Scientist: The target is a TOBE domain-containing protein from Dermacoccus, possibly just one domain of it, and the binder is a nanobody, numbered sequentially.

Target: MAGHSGFIGSPAMNLFEVPIKDGKVLLGTSSIPMPTSANPKANRVTLGIRPEDLAPADEGLKVDVVMVEELGADAYVYGKTQADGEEYQVMARVDGRRPPKKGDTIFFAPKTDHIHLFDVETGERVND

Starting nanobody: EVQLVESGGGLVQAGGSLRLSCVASGITSLSNYMAWYRQPPGNERDWVATIRKGKPFYADSVKGRFTVSRDNAKNTLYLQMNSLEPEDTATYYCWDNERIIWGQGTLVTVSS

In silico complex, binder last:
Amino acid sequence: MAGHSGFIGSPAMNLFEVPIKDGKVLLGTSSIPMPTSANPKANRVTLGIRPEDLAPADEGLKVDVVMVEELGADAYVYGKTQADGEEYQVMARVDGRRPPKKGDTIFFAPKTDHIHLFDVETGERVND
Amino acid sequence: EVQLVESGGGLVQAGGSLRLSCVASGITSLSNYMAWYRQPPGNERDWVATIRKGKPFYADSVKGRFTVSRDNAKNTLYLQMNSLEPEDTATYYCWDNERIIWGQGTLVTVSS
């Protein structure tokens, strides 16, 4: 059992270090428009997405499901994904009525108006 | 078995400080992606701070007051909490993102 002893709450913030290209943040196959207030100092950013802001979709962030924690109305999906050539562990909160299963491959699309952007070197928030 | 054990919680008056520790056992080194979360009474857990590849990230509500850090020799993640407010009252949890492991939590109560 992969260390879920003591889990008692809401899902984590997912952080991805990803490129910026042509005014957009690139996550998997998703291109997320930069907020007009953002002023990153490099061509990369740390993108934060809460688990509830990753929605199942037909394309986007490809996630190989490692574990599913069923909580009734909701479920937490824990999985592995690739972003900009780097592997990440990701958590998503999904509808619990028909959750994915361990071993499935599923896609998530980020809610583009619910993203968090941070400077990769300083960790300071850059979107506003 | 890999375990995360938080400590350092307690009762503190508003304006005070606490330092939380999260000790990892059953491993030779902390993951490069570690975080702190908190669950206020009667509310859902919320993100507090992350340290990833040595770089800290903070929720807006704690930036400037809290500092996340790590001591790799002791397999310990820290959260220094300064200028505590009653709204910081919560059970604080350590998270290892790479291993998908939560700690058991440590209660912080900030009284006015």

What is the site like?

Colleague: Target strands supply hydrophobic Leu15, Met67, Tyr78, Tyr88 and Phe118, plus acidic Glu17 and Glu86. A target loop from Val120 to Arg125 adds Glu121 and Glu124. All structures and binding changes here are computed, not measured.

Scientist: Take the nanobody mutant T50I/K55W/P56N/I100N. What do the original residues touch?

Colleague: On the target, Thr50 contacts Leu15, Lys55 holds Val120 and salt-bridges Glu121, Pro56 grazes Thr122 and Gly123, and Ile100 rests on Tyr78. The mutant is predicted to diminish binding. It has no reliable pose, so I can only suspect the lost charge or hydrophobic packing.

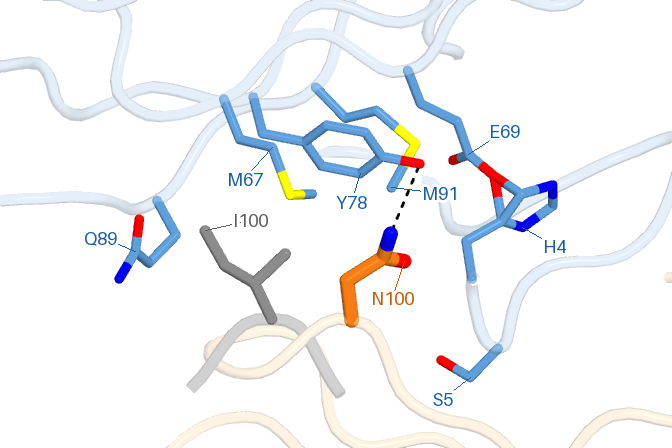
I100N near target Met67, Tyr78 and Gln89, with the old side chain gray, the new one orange and target residues blue. Each close-up shows one of several predicted models, with close polar atoms joined by dashes; the description keeps to bonds found in a majority of the models.

Scientist: What about Y33F/T50Y/I100L?

Colleague: Tyr33 hydrogen-bonds to the target backbone at Met13 and Leu15, while Thr50 and Ile100 lie against target Leu15 and Tyr78. This too is predicted to diminish binding. Its placement is uncertain, though a tyrosine at 50 might crowd the interface.

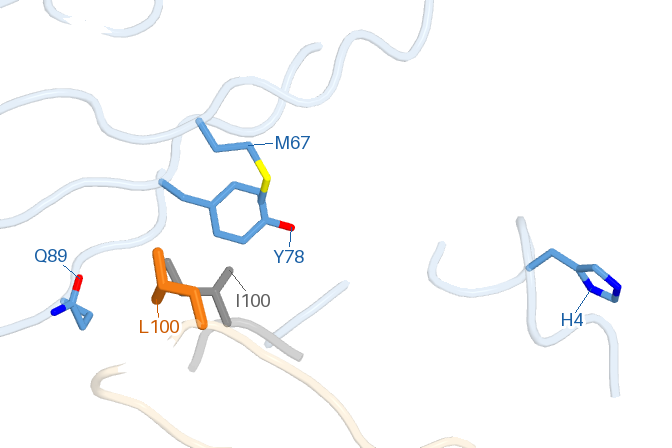
I100L beside target Met67, Tyr78 and Gln89.

Scientist: And R52K/F57Y/Y58F, in CDR2?

Colleague: Arg52 pairs with target Glu17 and Glu86 and holds Tyr88. Phe57 covers target Leu15, Thr46, Phe118 and Gly123, and Tyr58 brushes Phe118. Predicted binding is essentially unchanged. Lys52 trades the arginine's contacts for a hydrogen bond to Leu15's backbone, while Tyr57 keeps its packing and hydrogen-bonds to Thr46. Gains and losses may cancel.

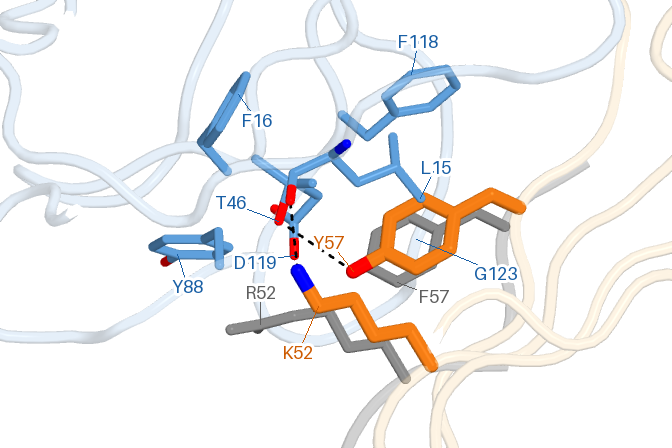
F57Y and R52K among target Leu15, Thr46, Tyr88 and Phe118.

Scientist: How does Y33R/Y58F/N97L fare?

Colleague: Tyr33 bonds to the target backbone at Met13 and Leu15, Asn97 does so at Gln89, and Tyr58 skims Phe118. The combination is predicted to diminish binding, with no dependable pose. Leucine cannot make asparagine's side-chain hydrogen bond, which may contribute.

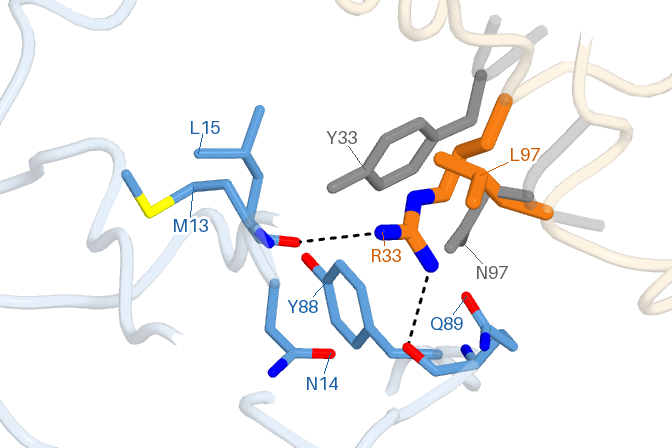
Y33R and N97L near target Met13, Leu15 and Gln89.

Scientist: What does I101L do alone?

Colleague: Ile101, in CDR3, only grazes target Ala2. Binding is predicted to stay about the same. Leu101 makes no lasting contact, so the position seems peripheral, and the starting design remains the running best.

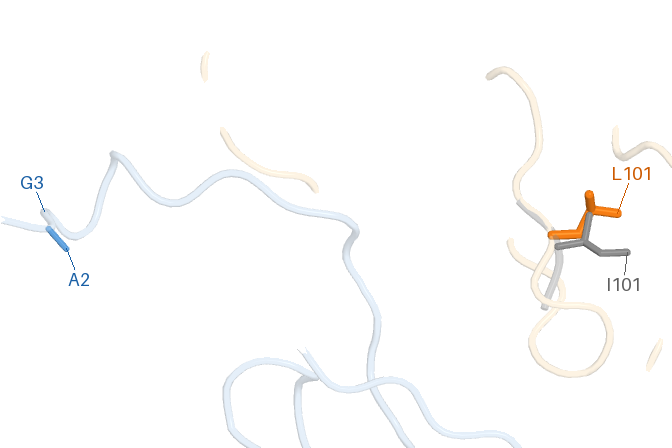
I101L beside target Ala2 and Gly3.

Scientist: And F57T?

Colleague: That removes the ring lying across target Leu15, Thr46, Phe118 and Gly123. It is predicted to boost binding and becomes the running best. Thr57 keeps all those partners except Thr46. Nanobody Tyr58 gains a backbone-to-backbone hydrogen bond with target Gly123, and Lys55 gains a salt bridge to target Glu17. The smaller side chain may let CDR2 settle closer.

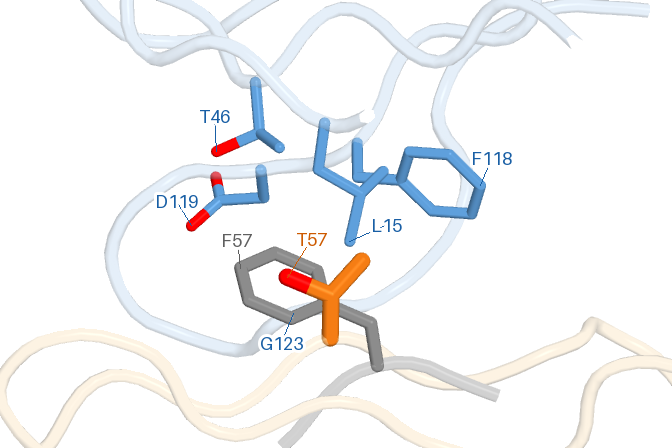
F57T against target Leu15, Thr46, Phe118 and Gly123.

Scientist: On that background, what about Y33M/R52I/T57A/E98F?

Colleague: Tyr33 has its bonds to the target backbone, Arg52 engages target Glu86 and Tyr88, Thr57 sits on the Leu15 patch, and Glu98 brushes target Gln89. Together the mutations are predicted to diminish binding. No trustworthy pose emerges, but losing the positive charge facing Glu86 is a plausible cost.

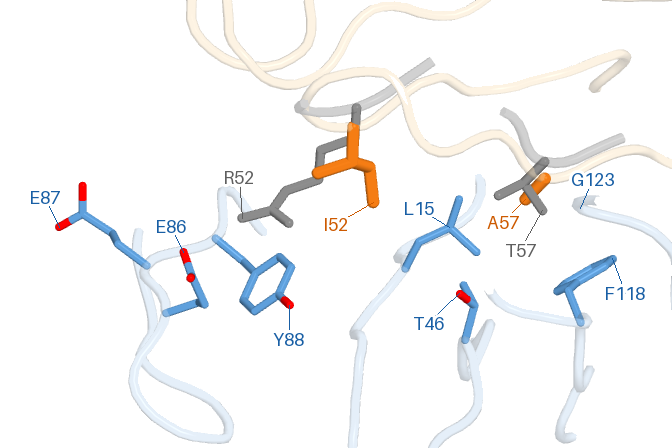
T57A and R52I with target Leu15, Glu86, Tyr88 and Phe118.

Scientist: Then S29Y/Y33E/Y58R/E98D?

Colleague: Ser29 has no stable contact. Tyr33 bonds to the backbone of target Met13 and Leu15, Tyr58's backbone bonds to Gly123, and Glu98 skims Gln89. This is predicted to boost binding greatly, making it the running best.

Arg58 retains the backbone bond and adds a salt bridge to target Glu124. Nanobody Trp47 gains packing on target Leu15, and Arg52 bonds to the backbone of target Glu87. Tyr29 and Glu33 make no persistent contact, and Asp98 still just skims Gln89, so Tyr33's bonds appear dispensable. The new charge pair is an attractive explanation, but no mutation is isolated.

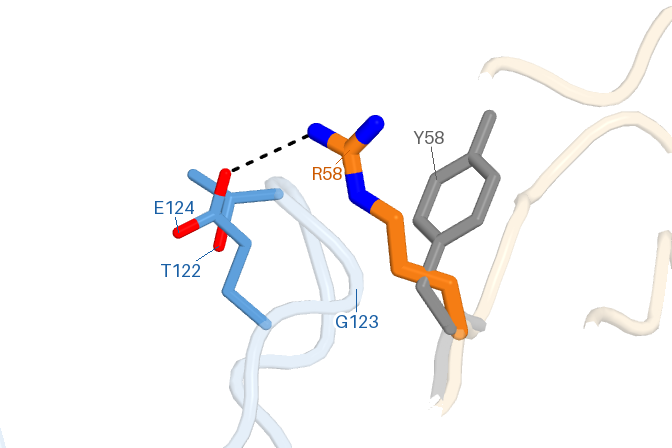
Y58R beside target Thr122, Gly123 and Glu124.

Scientist: What happens with N32D/K55R/T57V/R58H?

Colleague: Asn32 has no regular partner. Lys55 bridges target Glu17 and Glu121 and rests on Val120, Thr57 contacts Leu15 and Phe118, and Arg58 holds Gly123 and Glu124. The mutant is predicted to diminish binding. Arg55 and Val57 preserve their contacts and Asp32 makes none, but His58 loses both partners. The recent Trp47 and Arg52 gains vanish too, although nanobody Asp60 pairs with target Arg125. Histidine, shorter and mostly neutral, is the likeliest cause.

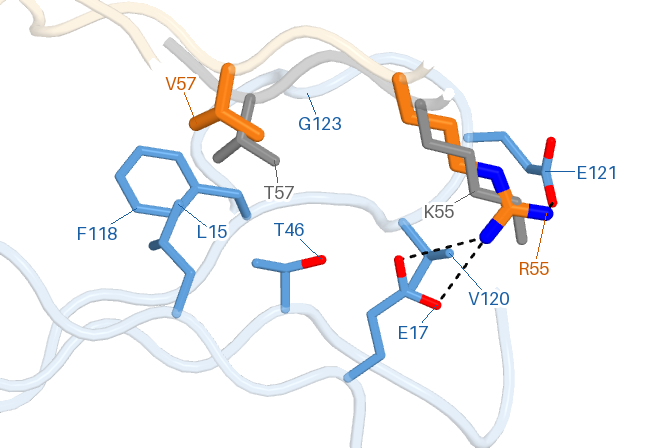
K55R and T57V near target Leu15, Glu17, Phe118 and Glu121.

Scientist: And R52T by itself?

Colleague: Arg52 salt-bridges target Glu86, bonds to Glu87's backbone and leans on Tyr88. The mutation is predicted to diminish binding sharply. Thr52 holds none of them, nanobody Trp47 leaves target Leu15, and Asn97 loses its bond to target Gln89. Since lysine was tolerated in an earlier combination, the position probably needs length and positive charge.

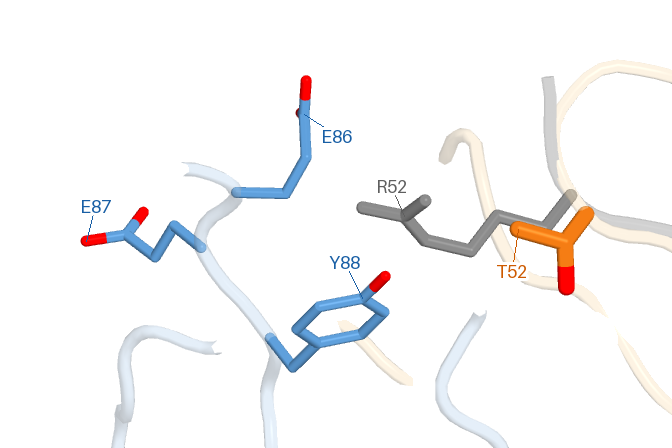
R52T facing target Glu86, Glu87 and Tyr88.

Scientist: What of K53G/R58F/I100L?

Colleague: Lys53 pairs with target Glu86 and Arg58 with Glu124, while Ile100 nestles against target Met67, Tyr78 and Gln89. These mutations are predicted to diminish binding severely. The pose is unresolved, but removing two positive charges from an acidic site could explain much of the loss.

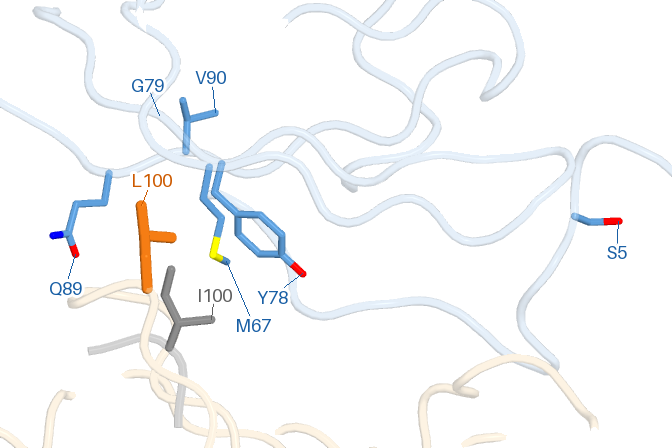
I100L among target Met67, Tyr78 and Gln89.

Scientist: How about K53R/T57Q/R58M/N97Q?

Colleague: On the target, Lys53 meets Glu86, Thr57 meets Leu15 and Phe118, Arg58 meets Gly123 and Glu124, and Asn97 meets Gln89's backbone. Again the set is predicted to diminish binding greatly, with no convincing pose. Methionine cannot form the Glu124 salt bridge, and the longer glutamines may fit poorly, though I cannot separate these effects.

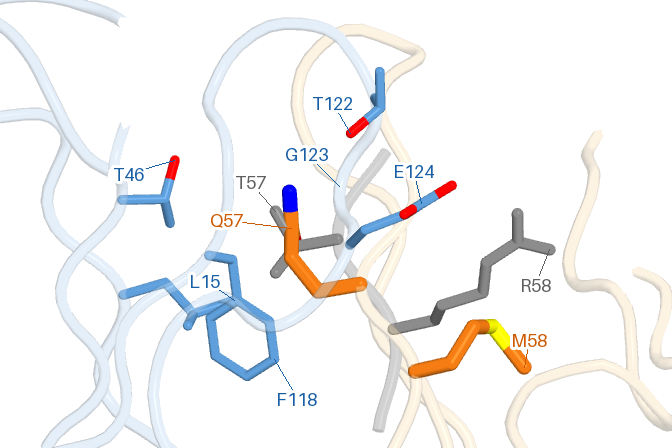
T57Q and R58M near target Leu15, Phe118, Gly123 and Glu124.

Scientist: And the single mutation K55V?

Colleague: Lys55 reaches target Glu17 and Glu121 while lying on Val120. Valine is predicted to diminish binding. It merely brushes target Val120 through Gly123, and the nanobody shifts. Its Asp60 gains target Arg125, but Trp47 and Thr57 leave Leu15 and Arg52 loses its Glu87 bond. The long, charged side chain seems to help position CDR2.

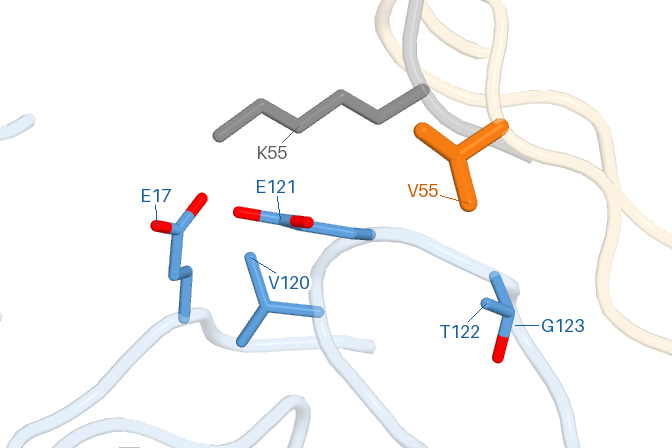
K55V with target Glu17, Val120 and Glu121.

Scientist: What does R52E/R58K/I100E/I101F do?

Colleague: Arg52 engages target Glu86, Glu87 and Tyr88, Arg58 holds Gly123 and Glu124, Ile100 packs around Tyr78, and Ile101 has no firm partner. The change is predicted to diminish binding heavily. There is no reliable pose, but Glu52 would probably repel target Glu86, and Glu100 would put charge on a largely nonpolar patch.

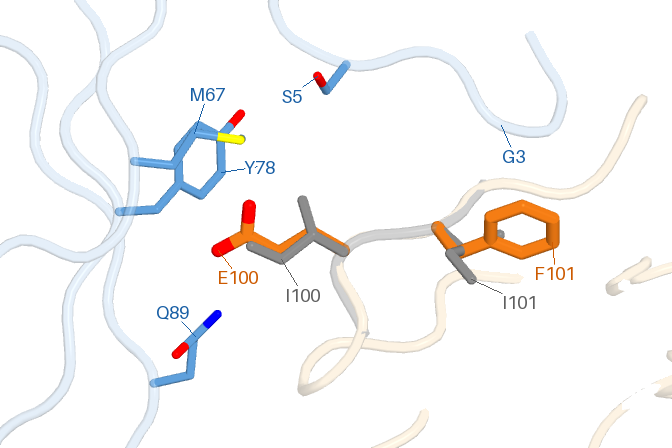
I100E and I101F, overlaid on the running best's pose, near target Met67, Tyr78 and Gln89.

Scientist: And R58K/N97Y/I100D?

Colleague: Arg58 holds target Gly123 and Glu124, Asn97 bonds to Gln89's backbone, and Ile100 contacts Met67, Tyr78 and Gln89. This is also predicted to diminish binding greatly. Its placement is unclear. Lysine keeps the charge at 58, so I suspect the bulky Tyr97 or charged Asp100, without clearing the lysine.

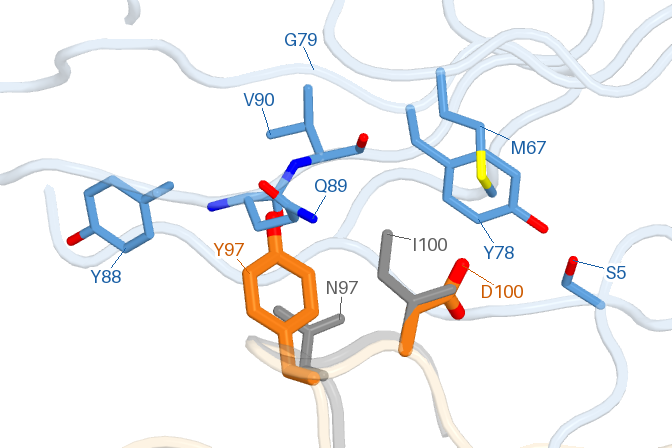
I100D and N97Y, overlaid on the running best's pose, near target Met67, Tyr78 and Gln89.

Scientist: What about N32D/K55R/P56A?

Colleague: Asn32 lacks a steady partner, Lys55 contacts target Glu17, Val120 and Glu121, and Pro56 grazes Thr122 and Gly123. The trio is predicted to boost binding and becomes the running best. Arg55 keeps Glu17 and Val120 but loses Glu121, Asp32 and Ala56 add no contacts, and nanobody Asn97 gains a hydrogen bond from its backbone to target Gln89. The contacts don't clearly explain the gain. It does suggest that the earlier mutant sharing N32D/K55R suffered from T57V/R58H, although P56A also differs.

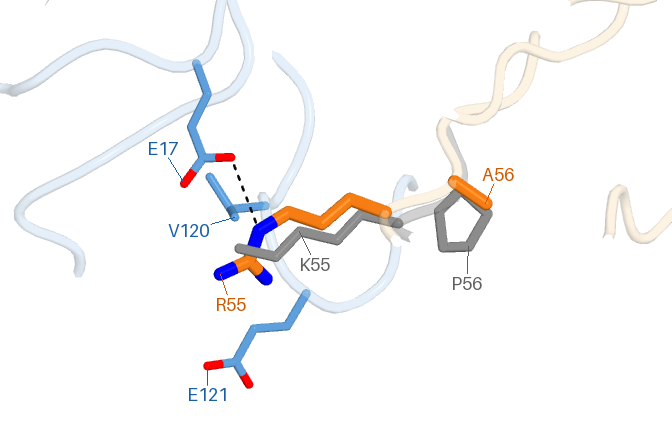
K55R and P56A beside target Glu17, Val120 and Glu121.

Scientist: And R55I?

Colleague: Arg55 salt-bridges target Glu17 and rests on Val120. Isoleucine is predicted to diminish binding markedly. It only packs against target Glu121. As with valine, nanobody Trp47 and Thr57 leave target Leu15 and Arg52 loses its Glu87 bond. New contacts from Thr57 to target Gly123 and Asp60 to target Arg125 apparently cannot replace the charged anchor.

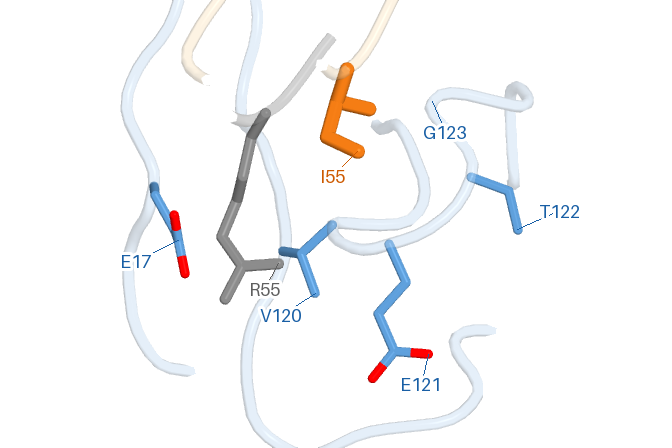
R55I near target Glu17, Val120 and Glu121.

Scientist: Which design is best overall?

Colleague: The one carrying S29Y/N32D/Y33E/K55R/P56A/F57T/Y58R/E98D. It is predicted to boost binding greatly over the start, and its interface is confidently modelled.

Final nanobody: EVQLVESGGGLVQAGGSLRLSCVASGITYLSDEMAWYRQPPGNERDWVATIRKGRATRADSVKGRFTVSRDNAKNTLYLQMNSLEPEDTATYYCWDNDRIIWGQGTLVTVSS

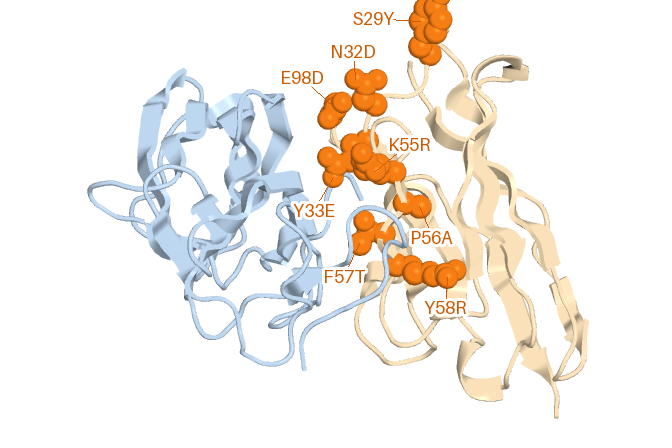
The final complex, with the target pale blue, the nanobody pale orange and side chains that differ from the start as orange spheres.

Scientist: So what does this target want from a binder?

Colleague: The predictions favor long, positive CDR2 side chains facing its glutamates: Arg52 and Lys53 at Glu86, Arg55 at Glu17, and Arg58 at Glu124. Single mutations support 52 and 55 most directly. They also favor a compact threonine over phenylalanine at 57, joining nanobody Trp47 and Thr50 on the target's hydrophobic patch of Leu15 and Phe118.

In CDR3, the favored design keeps Trp95 and Ile100 against target Tyr78 and Asn97 hydrogen-bonded to target Gln89, though none was changed alone. The predictions argue against short or hydrophobic replacements at 52 and 55 and, more tentatively, against removing the charge at 58, enlarging 97 or placing an acid at 100.